# Fitting a minibinder to an insect Nudix hydrolase domain protein

A phenylalanine sits on a strand of our target, a Nudix hydrolase domain-containing protein from Hymenoptera, offering its aromatic ring to a partner. The partner here is a 64-residue minibinder, which we follow through a series of edits. Because the structures are computed and nothing is measured, every effect on binding should be read as a prediction.

Target sequence: MILRTIRRKAESFLPLSLWLKSQRKLSTTELAQLTPEAILNDQVRAACIKRLKLISLTKKSGNDASQAAVLVPLCMHNGKLGLLYTLRSNKVSMNRGQVSFPGGKKDNNDATLEDTALRETWEELHIPRDTVDVWGSGNLVERKHVSVLPVLGFIGEVDPKSLPVNTHEVEEAFVQPLEKLCDPQFCRYTQFRDNYTLPTYIGGDHKIWGLTAVITHLVMSALVPGVYKHKIAYLKPIRGESEKSSTSSKAQKS

Starting binder: MKTKEELIEILKEIYKKYNLVIFRGYSPDDPNATGRMEETLIFYREFTVIELENMIEFLRDIFE

In silico complex, binder last:
């Protein structure tokens, strides 16, 4: 049974501090693939969006599902590429204190969900929509009552501490470097039965988890598949154990 | 208002009820990537009260 296998492996477990020191770092070749020169070009952009759209999360026309969108902001910070996140204000009644990408629900004045992502990014961070180089979007990521479209865009150089955030909605913005998102030292996993695994990205200013971590995984898998190697579907088989989810395929929702 | 300790107990019961396992500090390919309830709870003790509340809501939304 899985508990017996887990107990045996845990008895050989290195202390966390020693384990962190022993973790394999990204190679010089891997780091070179994360540079602006390696990523900010038409070939990577086209391949990234093609891969992102291959994720088979079909749009559902449920009666109760509201539509939302987020911008996944690829940016330059301290000479390196990263993704920009927000920490939601504790002053709001919904999703307070959560790490999220800028975004929100579609409103009646949005022609598309891409427009939703750009409008919400302006409202939250005051990043003008005409400065965002939109690469494209993936497919809707379904949750119980909400469908979220991830829109990938390059926003140029940012200093997250200098962004004029809307302090009613956003406590702060922060950047997680692509190098950390790819580094196994800075990822943790929750394994669900039937081979679903959800990531938590750590080592930055805030923990990235839930739906935001799912979207991070989808985008990173599409953007840098040669360097981003986290296998989120399941962990390595545990000898002598079988695992099943009590919920079909819904483990990716947040 | 629930305390951090109360929220961690709720998470522990969710993990037992749905037979969940969490792993700390490992990639999927690490042969030492194992989860024990004690190590899972240590990981969650580093979460804020707000983060724990949000995690409980997230897990319940998935399973309930």
């Amino acid at each position: 049974m899985i508990l017996r296998t887990i107990r045996r492996k845990a008895e050989s477990f290195l202390p966390l501090s020693l384990w962190l020191k022993s973790q394999r770092k990204l190679s010089t070749t891997e780091l070179a693939q994360l540079t602006p020169e390696a990523i900010l070009n038409d070939q990577v952009r086209a391949a990234c969006i093609k891969r992102l759209k291959l994720i088979s999360l079909t749009k559902k026309s449920g009666n109760d599902a509201s539509q939302a969108a987020v911008l996944v902001p690829l940016c330059m910070h301290n000479g390196k590429l990263g993704l920009l996140y927000t920490l939601r204000s504790n002053k709001v009644s919904m999703n307070r204190g959560q790490v999220s990408f800028p975004g929100g629900k579609k409103d009646n004045n949005d022609a598309t969900l891409e427009d939703t992502a750009l409008r919400e990014t302006w409202e939250e961070l005051h990043i003008p929509r005409d400065t965002v180089d939109v690469w494209g979007s993936g497919n809707l990521v379904e949750r119980k009552h909400v469908s979220v479209l991830p829109v990938l865009g390059f926003i140029g150089e940012v200093d997250p501490k200098s962004l004029p955030v809307n302090t009613h909605e956003v406590e702060e913005a922060f950047v997680q470097p692509l190098e950390k998102l790819c580094d196994p030292q800075f990822c943790r996993y929750t394994q669900f039965r039937d081979n679903y695994t959800l990531p938590t990205y750590i080592g930055g200013d805030h923990k990235i988890w839930g739906l935001t971590a799912v979207i991070t995984h989808l985008v990173m898998s599409a953007l840098v598949p040669g360097v981003y190697k986290h296998k989120i579907a399941y962990l390595k088989p545990i000898r002598g154990e079988s695992e099943k989810s009590s919920t079909s395929s819904k483990a990716q929702k947040s | 208002m629930k305390t951090k300790e109360e929220l961690i107990e709720i998470l522990k019961e969710i993990y037992k009820k749905y037979n969940l396992v969490i792993f700390r500090g490992y990639s999927p390919d690490d042969p030492n990537a194992t989860g024990r309830m004690e190590e899972t709870l240590i990981f969650y003790r580093e979460f804020t009260v707000i983060e724990l509340e949000n995690m409980i809501e997230f897990l319940r939304d998935i399973f309930e």

That phenylalanine is the target's Phe192, and the binder surrounds it with Leu20, Leu59, Ile62 and Phe63. A binder strand pairs with the backbone of target Tyr189 and Gln191. The binder's third helix lies against target Leu198 and Trp209 and forms salt bridges with Arg96, Arg143 and Lys207.

Each trial edits the best design so far, called the baseline, and is judged against it.

## 1. What does Y44I do in the second helix?

Y44I is predicted to be neutral. Neither the binder's original tyrosine nor the smaller, branched isoleucine keeps a steady contact with the target. The pose shifts, and binder Asp61 stops resting against target Lys144, at no evident net cost. The starting design remains the baseline.

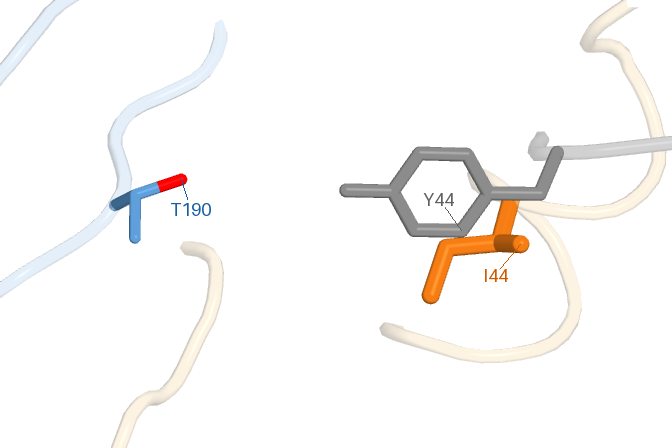
Y44I near target Thr190, with the old side chain in gray, the new one in orange and the target in blue. Throughout, dashed lines are the polar contacts of just the one model drawn; the discussion ignores those that don't recur across predictions.

## 2. Does R36K matter in the loop?

R36K leaves predicted binding about the same and is not kept. The edit preserves the positive charge at a binder position where neither side chain holds on to the target, which may explain the indifference even though the pose moves.

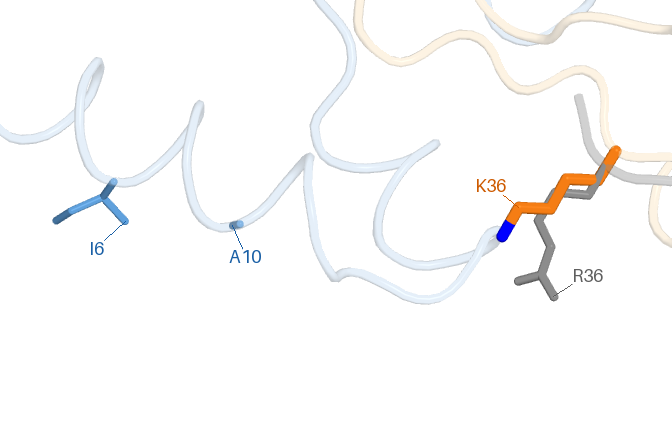
R36K, shown with target Ile6 and Ala10.

## 3. How do V21K and M55Q fare together?

The pair is predicted to improve binding and becomes the baseline. On the binder's strand, Lys21 keeps the backbone hydrogen bond that valine makes with target Gln191. In the third helix, Gln55 lies against target Trp209, as methionine does.

The pose shifts, and binder Asn54 loses touch with target Gln98. Both edits replace hydrophobic side chains with polar ones, but the contacts do not explain the gain, and neither edit can take the credit alone.

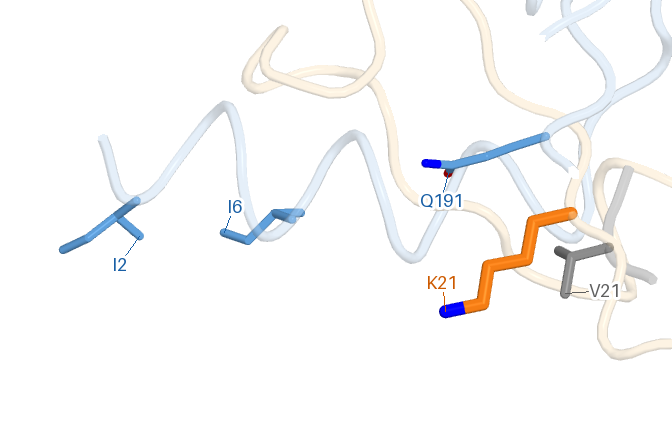
V21K, shown with target Ile2, Ile6 and Gln191.

## 4. What happens with N19S and Q55M?

This variant underperforms in silico and is set aside. Binder Asn19, in a loop, only grazes target Gln191 and Arg193, and the shorter serine grazes just Gln191. The restored Met55 still meets target Trp209.

New packing appears elsewhere, from binder Phe43 to target Ile202 and from binder Ile62 to target Ile238, without rescuing the design. The result fits a preference for glutamine at position 55, though N19S could equally be responsible.

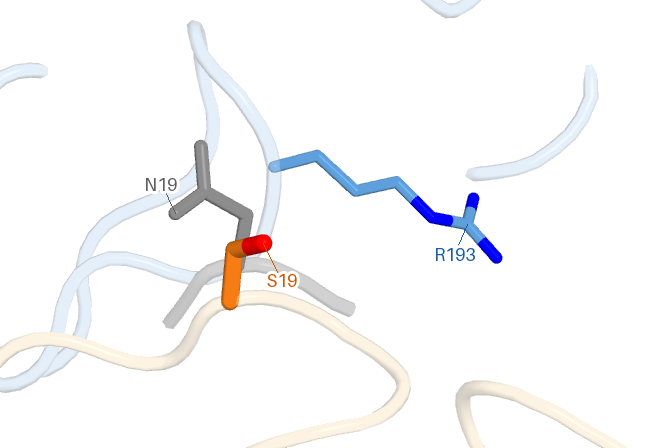
N19S beside target Arg193.

## 5. What if N19S comes with F23Q?

The combination is predicted to impair binding severely. In the baseline, binder Phe23 hydrogen bonds to target Tyr189, backbone to backbone, and nestles against Tyr189 and Gln191. The variant cannot be placed reliably on the target, so its contacts are unknown.

Glutamine could in principle make the same backbone bond, which suggests that the ring helps seat the strand. That remains an inference, since binder Asn19 changes too. Neither edit is kept.

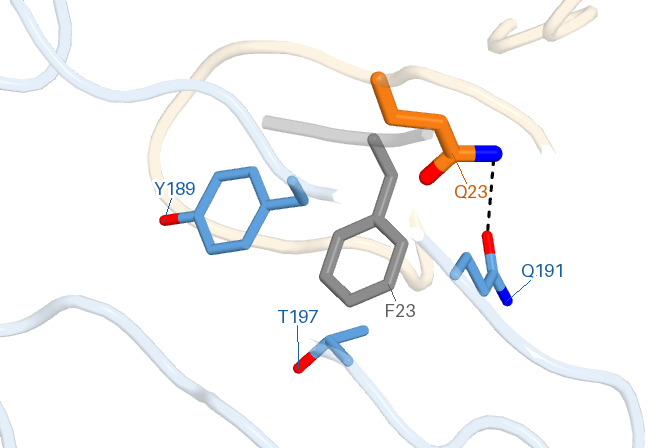
F23Q with target Tyr189, Gln191 and Thr197.

## 6. Where do K21F and N54Q lead?

Together they are predicted to be strongly deleterious, and the baseline stands. Before the edits, binder Lys21 pairs with the backbone of target Gln191, while binder Asn54 hydrogen bonds to the backbone of target Arg96 and touches Trp209. Afterward, no dependable arrangement emerges.

Glutamine's extra carbon may push its amide past the hydrogen bond partner, or a bulky ring may be unwelcome at position 21. This trial cannot separate the two.

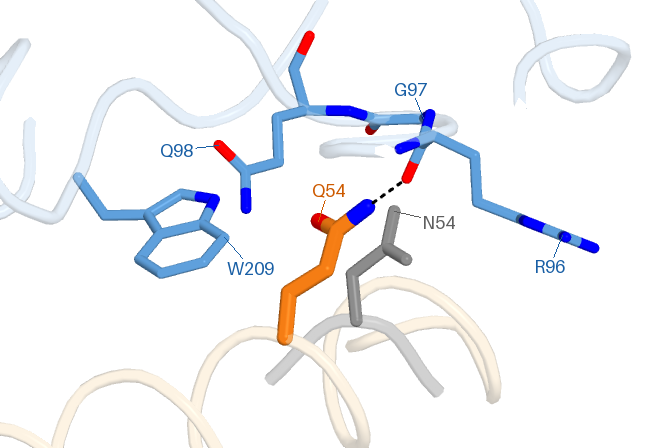
N54Q among target Arg96, Gly97, Gln98 and Trp209.

## 7. How does the strand respond to F23W?

F23W underperforms the baseline in silico, so phenylalanine stays. Tryptophan preserves both the backbone bond to target Tyr189 and the packing against Tyr189 and Gln191.

The differences lie farther away. Binder Asn54 gains contact with target Gln98, and binder Ile62 with target Leu198, but binder Asp61 loses its packing and salt bridge with target Lys144. The larger ring may alter how the third helix sits, at the expense of that charge pair.

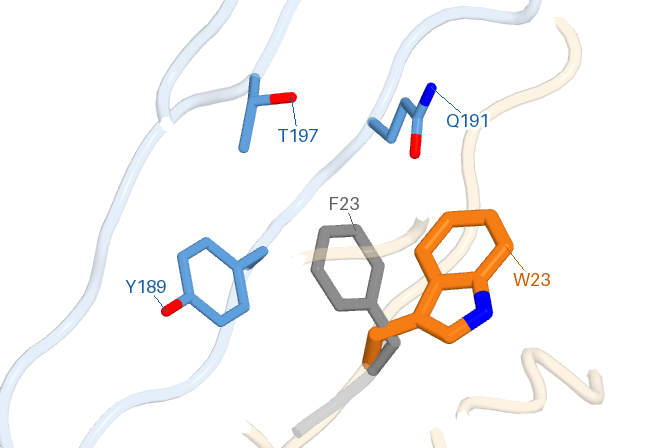
F23W alongside target Tyr189, Gln191 and Thr197.

## 8. What is the effect of E51M?

E51M is predicted to impair binding greatly and is dropped. Binder Glu51, in the third helix, forms a salt bridge with target Lys207. Methionine has a similar reach but no charge, and with it the binder's position becomes uncertain. As this is the only edit, the charge pair looks like an important anchor.

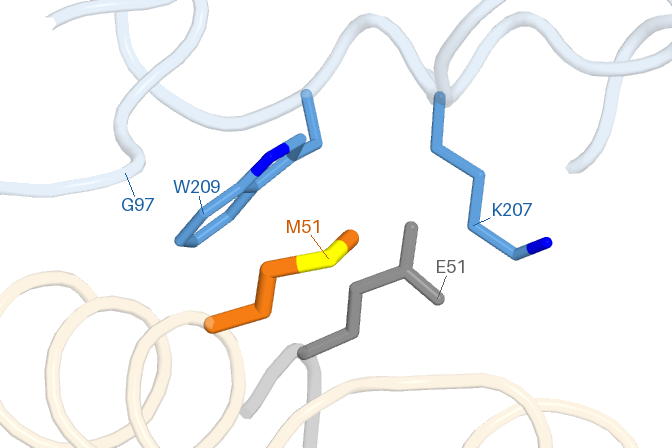
E51M with target Gly97, Lys207 and Trp209.

## 9. What does L20R do just before the strand?

In silico, L20R underperforms by a wide margin, and leucine is retained. Binder Leu20 tucks against target Thr190 and Phe192, whereas the arginine variant has no trustworthy pose. A likely reason is that a long, charged side chain must shed water to enter this largely nonpolar spot and gets little in return.

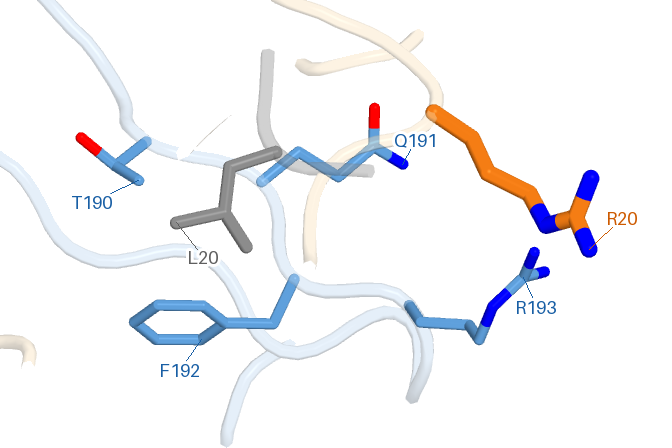
L20R, laid onto the earlier design's pose, with target Thr190, Gln191, Phe192 and Arg193.

## 10. How do E46K and E51S play out?

These edits are predicted to be highly deleterious, and both are discarded. Each original glutamate engages target Lys207: binder Glu46 through a backbone hydrogen bond, and binder Glu51 through its salt bridge. The variant yields no convincing complex.

Losing Glu51 could be enough, as trial 8 suggests. A new lysine near target Lys207 might add repulsion, but E46K is not tested alone.

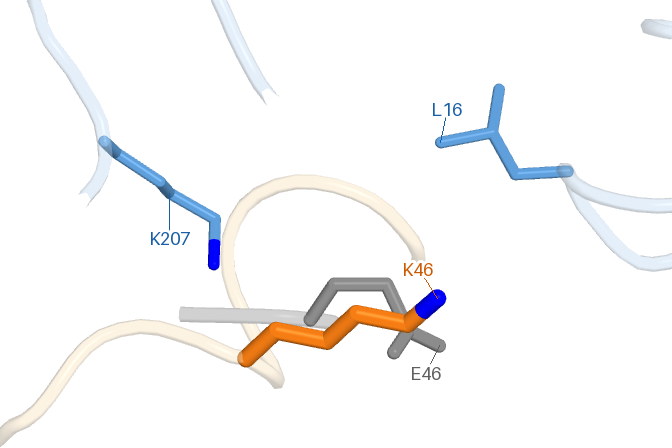
E46K, shown with target Leu16 and Lys207.

## 11. What comes of F63V at the end of the third helix?

F63V is predicted to improve binding substantially and joins the baseline. Binder Phe63 leans on target Phe192, and valine keeps that same partner, so the contacts alone do not account for the gain. Perhaps a compact hydrophobic group fits more easily where binder Leu20, Leu59 and Ile62 already crowd the target's ring.

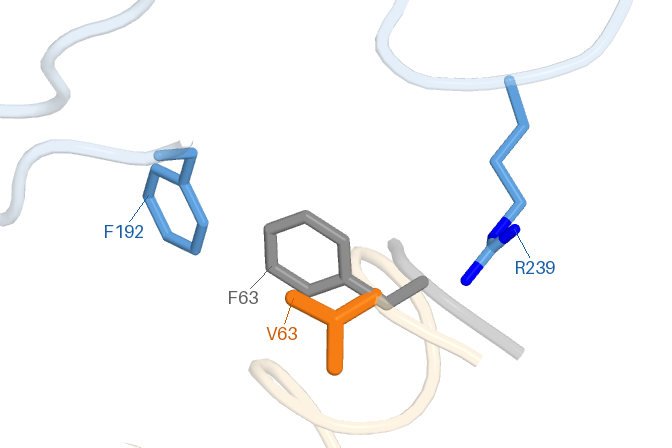
F63V with target Phe192 and Arg239.

## 12. Does T34S make a difference?

T34S is predicted to be neutral, leaving the baseline unchanged. It removes a methyl group from a binder loop position that has no lasting target contact before or after. Elsewhere, binder Ile22 picks up packing against target Thr190, with no clear benefit.

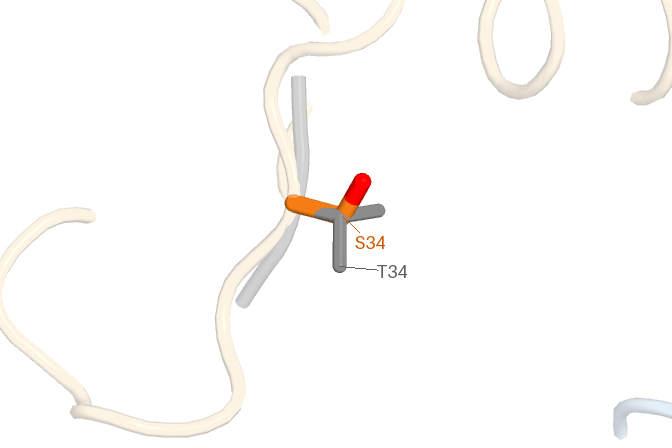
T34S, with no target residue close enough to be drawn.

## 13. What follows from E38A and I50G?

The pair underperforms heavily in silico and is not adopted. Binder position 38 has no steady target partner as either glutamate or alanine. Binder Ile50 only brushes target Asn90, Arg96 and Gly97, and glycine gives up even that.

So little lost contact hardly explains so large a drop. Glycine's flexibility tends to destabilize helices, so the binder's third helix may suffer, although a role for E38A cannot be excluded.

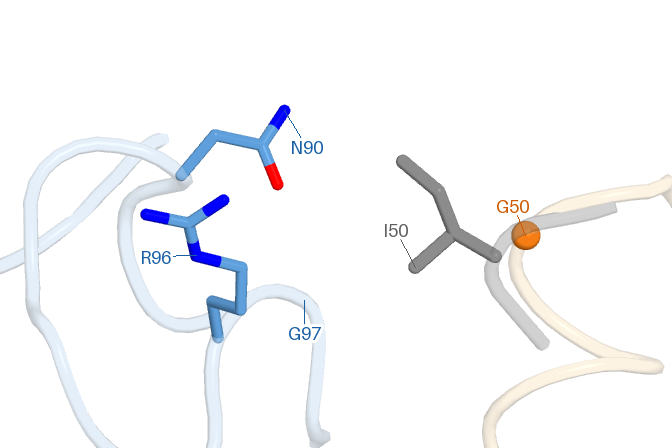
I50G near target Asn90, Arg96 and Gly97.

## 14. What if K12M accompanies T34S?

This combination is predicted to be beneficial, and both edits are carried forward. Neither binder position has a steady target contact, before or after. Elsewhere, binder Ile22 again settles against target Thr190, and binder Tyr26 gains a hydrogen bond to the target's Arg24.

T34S alone is neutral on the same baseline, which points to K12M, by itself or in concert with the serine. Its effect is presumably indirect, perhaps through the packing of the binder's first helix.

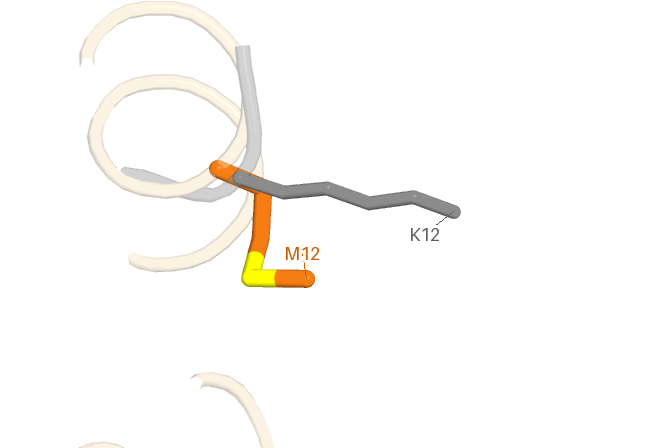
K12M, with no target residue near enough to appear.

## 15. How does I62W suit the third helix?

I62W is predicted to impair binding, so isoleucine stays. Binder Ile62 contacts target Phe192, and tryptophan keeps that contact while also reaching target Arg143 and Leu198. Touching more of the target does not guarantee a better fit, and the bulky ring may strain the packing around it.

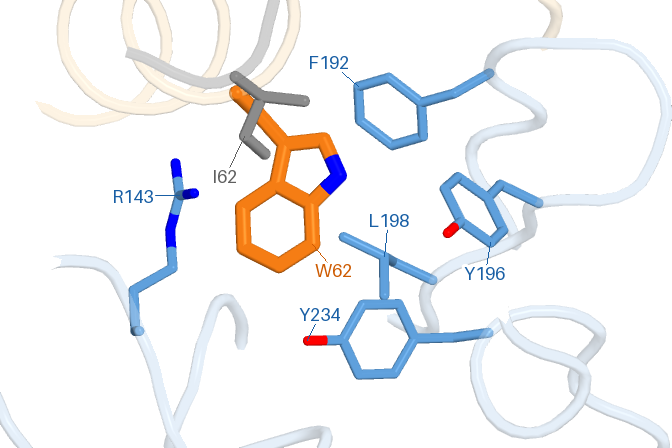
I62W among target Arg143, Phe192, Tyr196, Leu198 and Tyr234.

## 16. What do G25Y and I62F do together?

They are predicted to be sharply deleterious, and neither is kept. Binder Gly25 makes a backbone hydrogen bond to target Tyr189, whereas tyrosine merely skims target Gln23 and Tyr189. At binder position 62, phenylalanine extends the packing from target Phe192 to Tyr196 and Leu198.

The pose shifts, bringing binder Glu38 against target Lys9. Binder Tyr15 and Tyr26 lose their hydrogen bonds to target Thr190 and Arg24, respectively, and binder Ile22 leaves target Arg188. Glycine may permit a backbone shape that tyrosine resists, and extra bulk at position 62 is already suspect, but neither edit is isolated here.

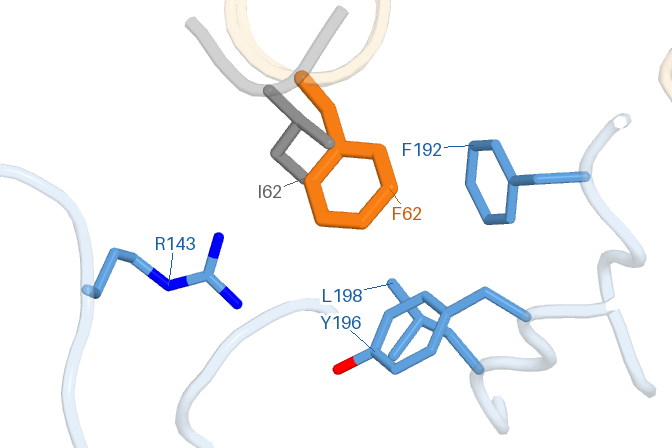
I62F with target Arg143, Phe192, Tyr196 and Leu198.

## The best design

The design from trial 14 is the best overall and far outperforms the start in silico. It carries K12M, V21K, T34S, M55Q and F63V.

Final binder: MKTKEELIEILMEIYKKYNLKIFRGYSPDDPNASGRMEETLIFYREFTVIELENQIEFLRDIVE

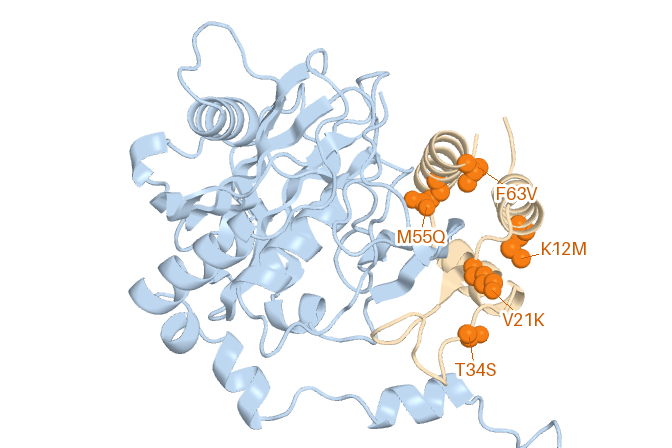
The whole final complex, with the target in pale blue, the binder in pale orange and the side chains that differ from the start as orange spheres.

## What this target wants from a binder

The predictions favor a binder strand paired with target Tyr189 and Gln191 through the backbone of positions 23 and 21. Phenylalanine is the preferred residue of those tried at 23, and the best design has lysine at 21 and glycine at 25.

Around target Phe192, they favor aliphatic side chains of modest size: binder Leu20, Leu59, Ile62 and Val63. Nearby, binder Phe58 covers target Leu198 and Trp209, though no trial tests it.

The target's basic residues are met by acids, most clearly binder Glu51 opposite target Lys207. The modelled salt bridges from binder Glu53 to target Arg96 and from binder Asp61 to target Lys144 follow the same pattern, and binder Asn54 adds a hydrogen bond to the backbone of target Arg96.

The predictions argue against arginine at binder position 20, loss of the acid at 51, tryptophan at 23 and aromatic bulk at 62 or 63. On the weaker evidence of paired edits, they also discourage glycine in the third helix, a longer amide at 54 and a large side chain at 25.